# Substitutions in a minibinder against a DUF218 domain-containing protein

Target, a DUF218 domain-containing protein from Bacilli (possibly a single domain of it): MKPLIAKEPEKVPELTKEQIDWLTDIVFYYDDIPELCDAVFVFGGTHPGHWEAAIKAYQTGLSRTFVVTGGVSPTGKKHAAWEDRTIPESLVIKRKMIEAGVPEKCIIYEETSRNSMENVIHALEVFDFTKVKSLLVVCKAHCAGRQIRTLQKYLTKEIRFVPFGFPAVYSGEGIRRDNWHLTHEGRSRVWGEYLRICKYGDAGHLRGIPAEERLL

Starting minibinder, 66 residues: SRRERLLERLLGMSREELREVHREMFPGKEFVFDLVMEEPEAGYERMARAMERRVKDLPEVYERVL

In silico complex, binder last:
């Protein structure tokens, strides 16, 4: 029986070391070495990491073109540091990037999306990805698998996607590849991401995992 | 596992040796090496994953490390 979809499911199965390694590569994405890319795709969100990672990508010279996404989520919880809940996420991210020295001409944005799927779909309306061969993906590190699979559904398969994720902090240490399985919060968040990949894949909203390859 | 073997070998290398492995895997992108290794523990793991993914494409680099 497939688990219920939730951001933090309360019941997380016990996992073997091999299953932990497999889930880690699925959820954080296997290929996470930073590299120079034709553009940066910044998934929307209210966590400061969304602009901090984008700023770092600029400062280290990974790209000069940034596609920043995110409107106002009607149902999502806002990060505690989020100042104005009516301002689109992309506009706050853009403002933080400009304050840190990223030229405004480097920043393309959409401000109407309400979820990760719409982040991608609405980005297609403001930027031409047909010449992009490599895309650096800024998002929460433990969401990289789901969000790259969403990009793969709507963009060409020939694009090389490179996660540039940040460890999201909720109540303790940021959630990372090496620590998620050591805490209830990390296990819950990672398992929730896996469940969403399966469910949204079955619904056709992202590139799913074949049923015969799934856990449980 | 292959990843664990690669990680063990990489941990035995100097930073200069690691820089050369990175340069061979990512020619023309040498400037990002310091970013890859900014947090050394994560950097070694990133390098091991990158090599594991690229075994078929870069067999000579893989053989030299192992």

The site centred on a target loop from Tyr30 to Leu36, where acidic Asp31, Asp32 and Glu35 flanked nonpolar Ile33 and Pro34. Nearby lay a target patch formed by Lys56, Thr60, Leu62 and Phe164, and a charged loop carrying Arg176, Arg177 and Asp178.

All structures and binding outcomes here were computed from models of the interface, and none was measured. Each variant was compared with the parent sequence, meaning the best design at that point.

## Arg46→Glu and Ala50→Tyr

This pair was predicted to underperform the parent sequence by a wide margin. On binder helix 4, Arg46 had grazed target Asp32, Ile33 and Pro34, while Ala50 rested against Ile33. The variant could not be placed reliably. Glutamate may have been repelled by the acidic loop, or tyrosine may have been too bulky, but the effects were not separated.

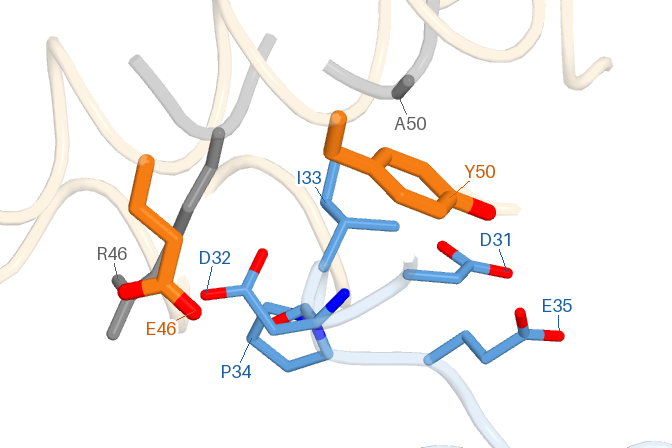
Arg46→Glu and Ala50→Tyr overlaid on the parent pose near target Asp31 to Glu35, with old side chains gray, new ones orange and target residues blue. In every panel, a dashed line is a polar contact in that particular model; only those that persist from model to model count as bonds in the text.

## Phe31→Leu and Leu35→Phe

Swapping these helix 3 residues left a far weaker predicted binder. Binder Phe31 had touched target Leu36, and Leu35 had nestled among target Pro34, Thr60, Leu62 and Phe164. No dependable complex emerged afterwards. Since the composition was unchanged, side-chain shape and placement probably mattered more than overall hydrophobicity.

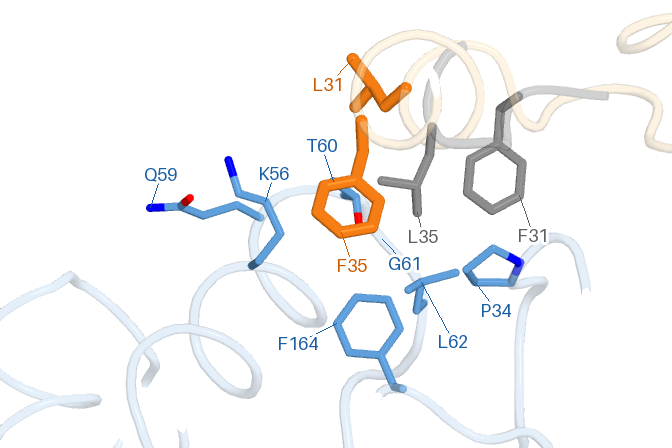
Phe31→Leu and Leu35→Phe beside target Pro34, Thr60, Leu62 and Phe164.

## Lys29→Arg

Next to the parent sequence, this variant was predicted to bind far better. Lys29, in a binder loop, had formed a salt bridge with target Glu35 while lying near the like-charged target Arg160. Arg29 bridged both Asp32 and Glu35, hydrogen-bonded to the Ile33 backbone and lay against Ile33 and Glu35. Its broad guanidinium group can donate hydrogen bonds in several directions, which probably suited this oxygen-rich loop.

Elsewhere, binder His22 reached target Ile33 and binder Arg46 engaged Pro34 and the Asp32 backbone, although binder Arg53 left target Tyr30. Arg29 was carried forward.

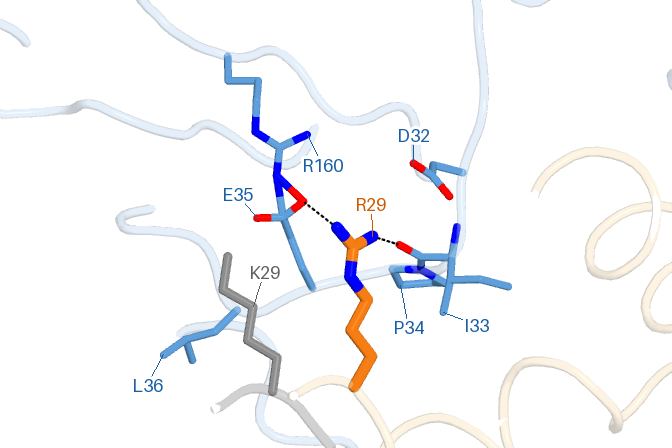
Lys29→Arg with target Asp32, Ile33, Glu35 and Arg160.

## Val32→Thr

On this prediction, Val32→Thr made binding much weaker. Val32 on binder helix 3 had leaned on target Pro34, whereas threonine met Glu35. Binder His22 and Arg29 both lost hold of target Ile33, with His22 now hydrogen-bonding to Glu35 and Arg29 touching Arg160. Threonine resembles valine in size, so its hydroxyl was the likely mismatch for the nonpolar proline ring.

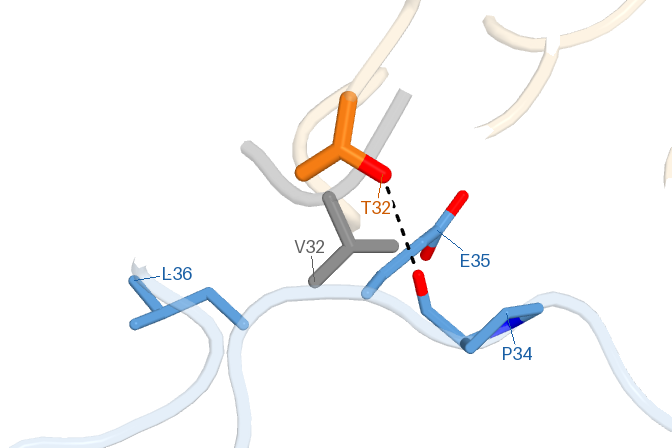
Val32→Thr near target Pro34, Glu35 and Leu36, with the parent binder overlaid on the variant's pose.

## Glu45→Arg

The substitution sharply reduced predicted affinity. Glu45 on binder helix 4 had sat near the like-charged target Asp178, and arginine turned that pairing into a salt bridge. Binder Arg46 and Arg49 also gained salt bridges to target Asp32. However, Arg29 lost its bonds to Asp32 and the Ile33 backbone, and His22 came away from Ile33. These losses at the central loop may have outweighed the new charge pairs.

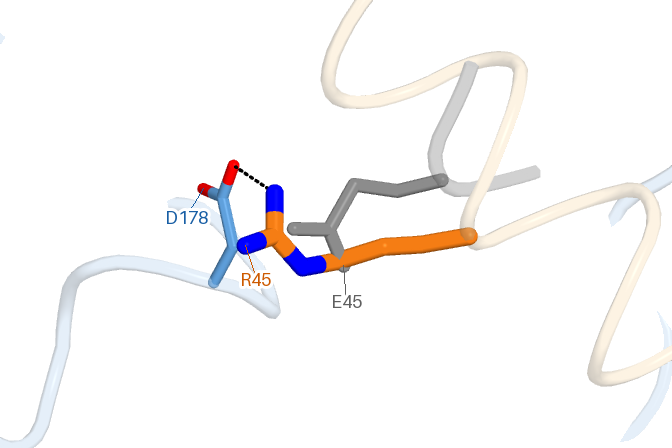
Glu45→Arg beside target Asp178.

## Arg29→Ala

In the model, this variant fell far behind the parent sequence. Alanine only brushed target Ile33 and Pro34, giving up arginine's salt bridges to Asp32 and Glu35 and its backbone hydrogen bond. The result supported the idea that the long, charged side chain anchored this binder loop.

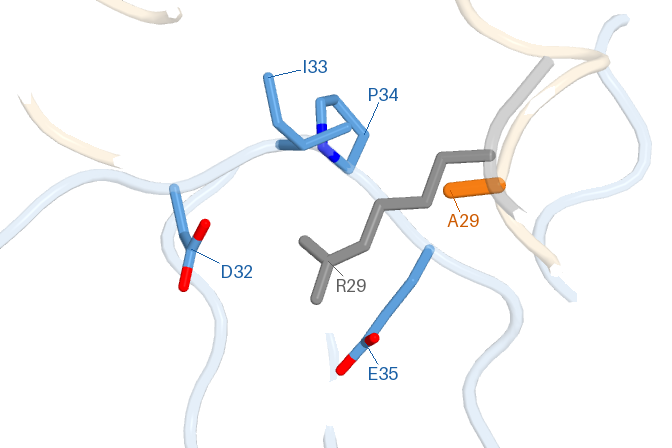
Arg29→Ala with target Asp32, Ile33, Pro34 and Glu35.

## Leu11→Ala

Swapping in alanine left a weaker predicted binder. Neither residue at this helix 1 position made lasting contact with the target, so direct contacts did not explain the result. Removing leucine may have loosened the binder's own packing. Binder Arg49 and Arg53 gained contacts, but His22 left target Ile33, and Arg29 lost its bonds to Asp32 and the Ile33 backbone.

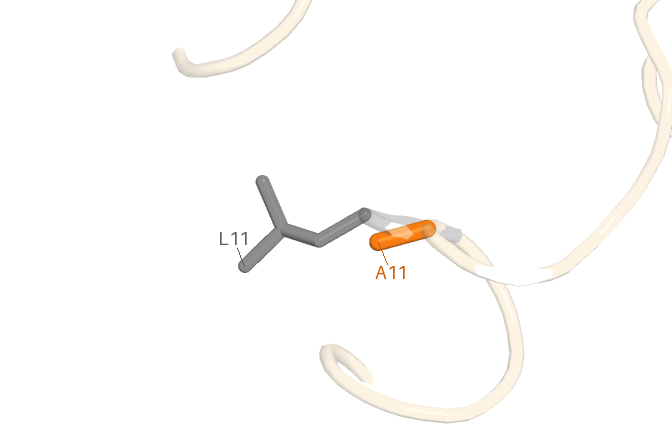
Leu11→Ala, with no target residue near enough to be drawn.

## Arg49→Ala and Arg54→Asp

Compared with the parent sequence, this variant was computed to bind far worse. On binder helix 4, Arg49 had paired with target Asp31 while lying against the like-charged Arg177, and Arg54 had paired with target Asp32. The variant had no trustworthy bound arrangement. Removing positive charges and adding a carboxylate probably suited the acidic loop poorly, though neither substitution was tested alone.

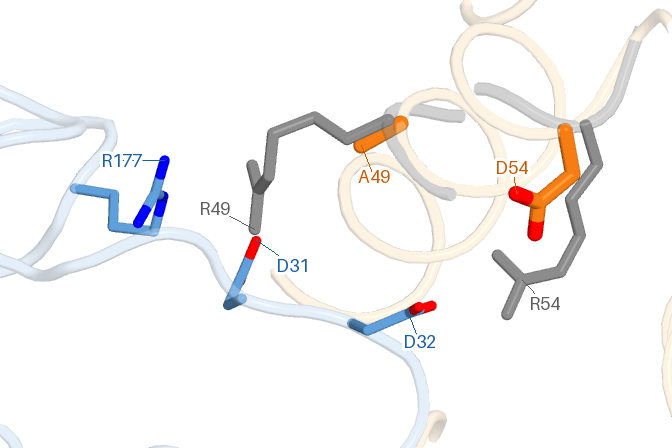
Arg49→Ala and Arg54→Asp overlaid on the parent pose near target Asp31, Asp32 and Arg177.

## Phe31→Asp

As modelled, Phe31→Asp made binding much weaker. The binder's aromatic ring had covered target Thr60 and Leu62, whereas aspartate scarcely reached Leu36. The binder shifted, gaining a salt bridge from its Arg3 to target Asp25 but losing the Arg29 bonds to Asp32 and the Ile33 backbone. A short, charged side chain was probably a poor replacement on this largely nonpolar patch.

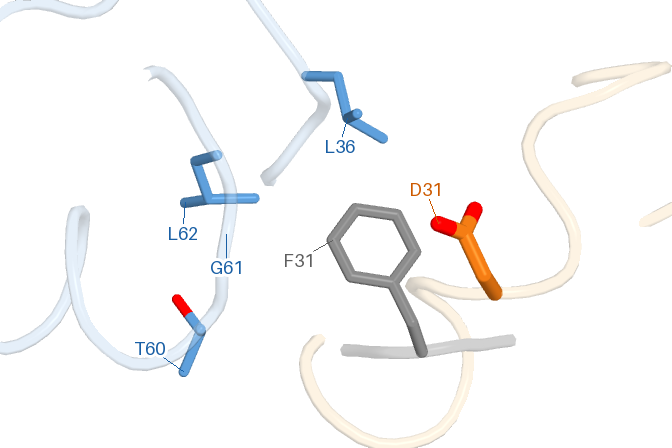
Phe31→Asp near target Leu36, Thr60, Gly61 and Leu62.

## Arg29→Lys and Phe31→Gln

Together these substitutions reduced predicted affinity. Binder Lys29 kept the salt bridge to target Glu35 and touched Leu36, but lacked arginine's bonds to Asp32 and Ile33 and sat near positive Arg160. Binder Gln31 skimmed Leu36 instead of covering Thr60 and Leu62. The binder shifted, with its Arg3 and Glu4 pairing with target Asp25 and Lys17. Both substitutions removed plausibly useful contacts, and their shares of the loss remained unknown.

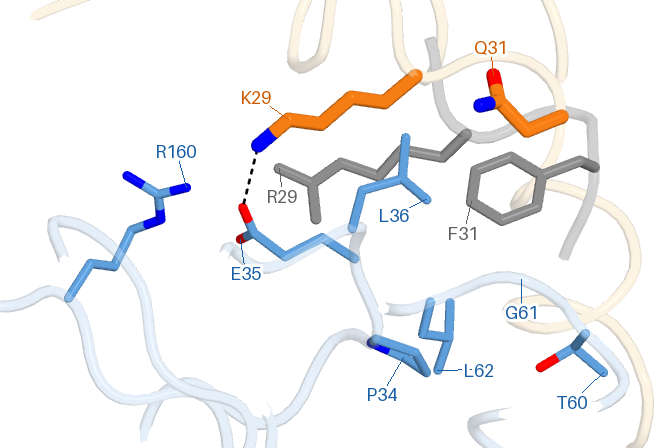
Arg29→Lys and Phe31→Gln with target Glu35, Leu36, Thr60, Leu62 and Arg160.

## Leu35→Thr

This variant greatly underperformed the parent sequence in the prediction. Binder Leu35 had fitted against target Pro34, Lys56, Thr60 and Phe164, and with threonine the model found no convincing placement. The shorter, more polar side chain probably could not fill that space.

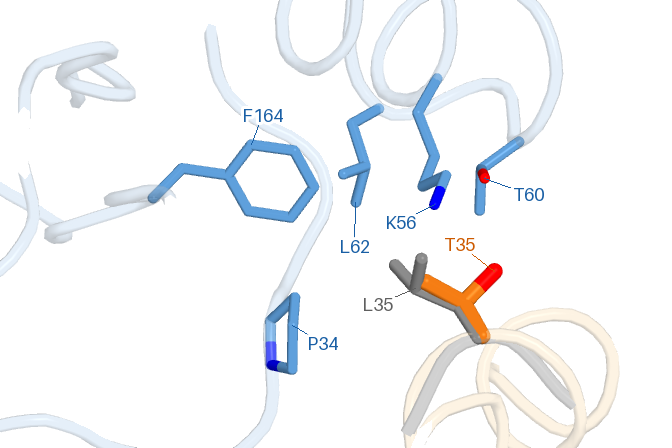
Leu35→Thr overlaid on the parent pose among target Pro34, Lys56, Thr60, Leu62 and Phe164.

## Leu35→Phe

Swapping in phenylalanine left a far weaker predicted binder, with no reliable position on the target. The rigid ring may have been too large for leucine's place between target Pro34, Lys56, Thr60 and Phe164. Taken with the threonine variant, this suggested a need for leucine's size and shape as well as its nonpolar character.

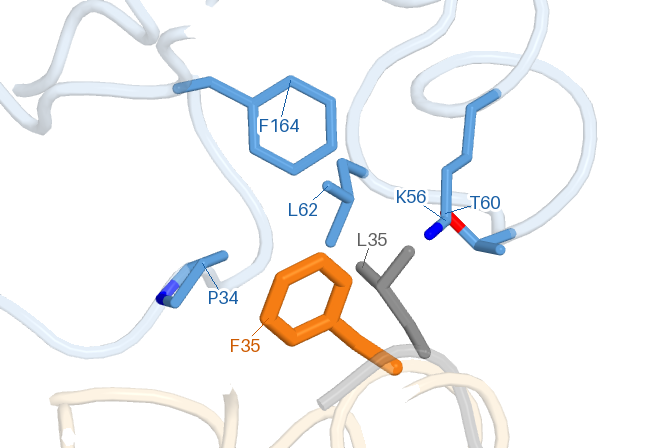
Leu35→Phe among target Pro34, Lys56, Thr60, Leu62 and Phe164.

## Glu45→Arg and Arg46→Lys

Next to the parent sequence, this helix 4 variant was predicted to bind better. Binder Arg45 lay against target Asp178, removing the like-charge pairing without forming a salt bridge. Lys46 preserved arginine's salt bridge to target Asp31 and hydrogen bond to the Asp32 backbone, while its packing moved from Pro34 towards Asp31. Binder Glu39 gained a salt bridge to target Arg176, and Arg49 and Ala50 added contacts with the acidic loop, although Val32 eased off Pro34.

Glu45→Arg alone had been strongly unfavorable, so Lys46 made the difference in that background, perhaps because a slimmer side chain fitted better beside Arg45. Its effect alone was not tested. Both substitutions were carried forward.

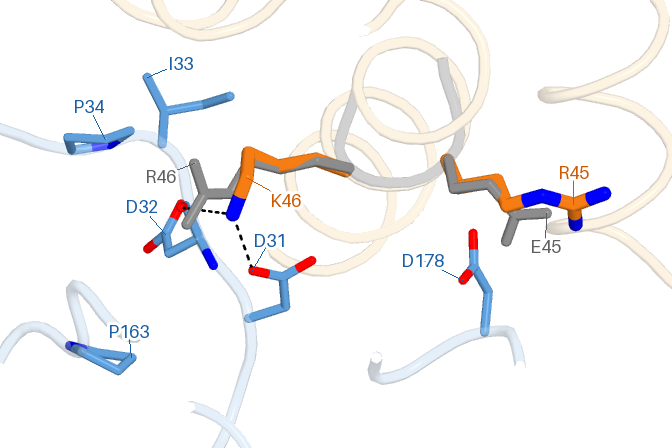
Glu45→Arg and Arg46→Lys with target Asp31, Asp32, Ile33, Pro34 and Asp178.

## Met37→Leu

On this prediction, Met37→Leu left binding about the same. Neither side chain at this position on binder helix 3 engaged the target steadily, and exchanging similar nonpolar residues presumably disturbed little. The parent sequence kept Met37.

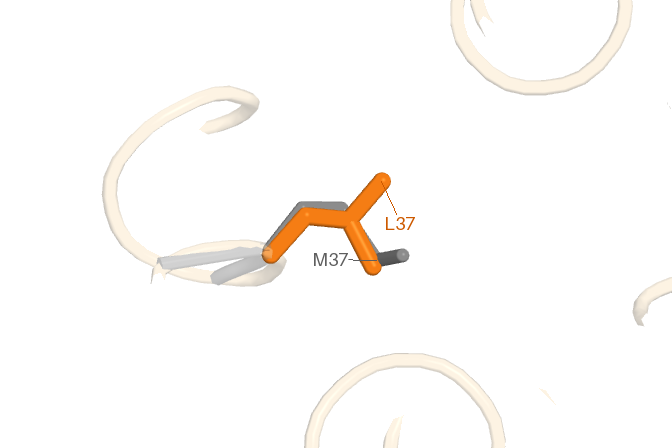
Met37→Leu, with no target residue within drawing range.

## Val32→Thr and Ala42→Pro

The pair greatly reduced predicted affinity and gave no credible complex. Binder Val32 had only lightly touched target Ile33, Pro34, Thr60 and Leu62, and Ala42 had just reached target Asp178. Threonine had been unfavorable in an earlier parent sequence, and proline, which lacks a backbone amide hydrogen, might have distorted helix 4. Either could have contributed.

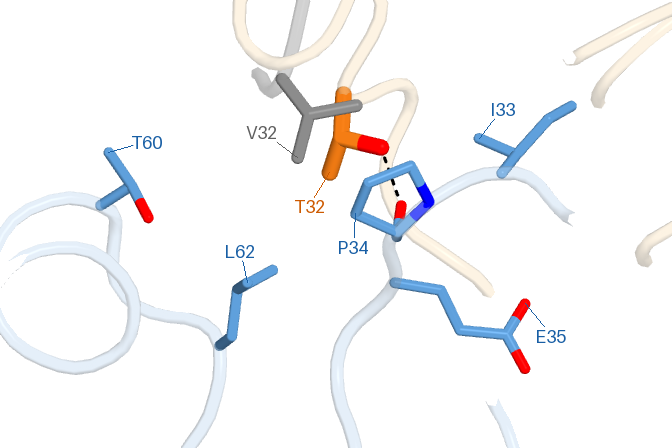
Val32→Thr near target Ile33, Pro34, Glu35, Thr60 and Leu62.

## His22→Phe and Ala42→Pro

This variant was computed to trail the parent sequence by a large margin. His22 on binder helix 2 had rested on target Ile33, while Ala42 made only glancing contact with Asp178. The variant's placement was too uncertain to interpret. Phenylalanine may have crowded Ile33, or proline may have strained helix 4, but neither was tried alone.

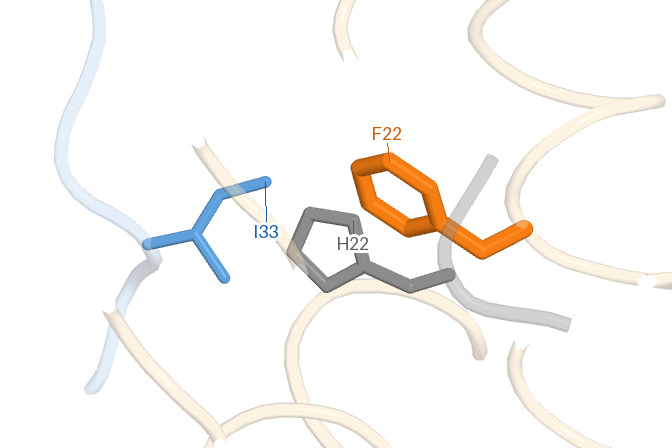
His22→Phe beside target Ile33.

## The final design

The best design combined Lys29→Arg, Glu45→Arg and Arg46→Lys. It had a confidently modelled interface and was predicted to bind far better than the starting minibinder.

Final sequence: SRRERLLERLLGMSREELREVHREMFPGREFVFDLVMEEPEAGYRKMARAMERRVKDLPEVYERVL

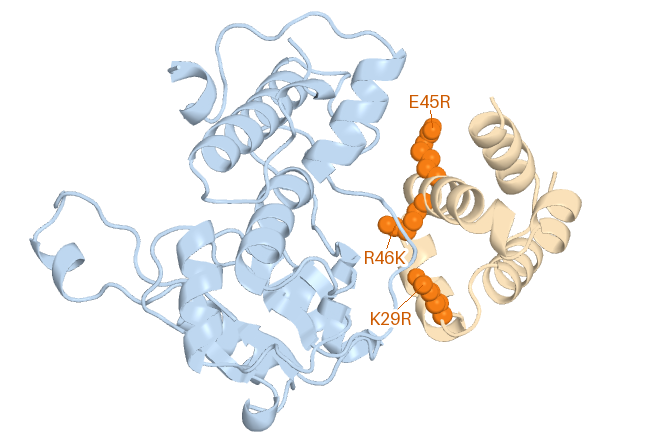
The whole final complex, with the target pale blue, the binder pale orange and the substituted Arg29, Arg45 and Lys46 side chains as orange spheres.

## What this target wants from a binder

The predictions favored positive side chains around the target's acidic loop. The clearest case was arginine at binder position 29, which reached target Asp32, Glu35 and the Ile33 backbone as neither lysine nor alanine did. On helix 4, Lys46 and Arg49 paired with Asp31, Arg54 paired with Asp32, and Arg53 lay against Tyr30. Arg45 was favored only alongside Lys46.

The models also favored well-fitted nonpolar contacts: leucine at binder position 35 against target Lys56, Thr60 and Phe164, phenylalanine at 31 over Thr60 and Leu62, and valine rather than threonine at 32. Binder His22, Phe26, Val36 and Ala50 surrounded target Ile33.

The predictions argued against polar replacements at binder positions 31, 32 and 35, an aromatic ring at 35, and trimming Leu11. Acidic residues at 46 or 54, Ala49, Tyr50, Phe22 and Pro42 were suspect, but appeared only in paired substitutions. New salt bridges elsewhere did not rescue predicted binding when Arg29 lost its hold on target Asp32 and Ile33.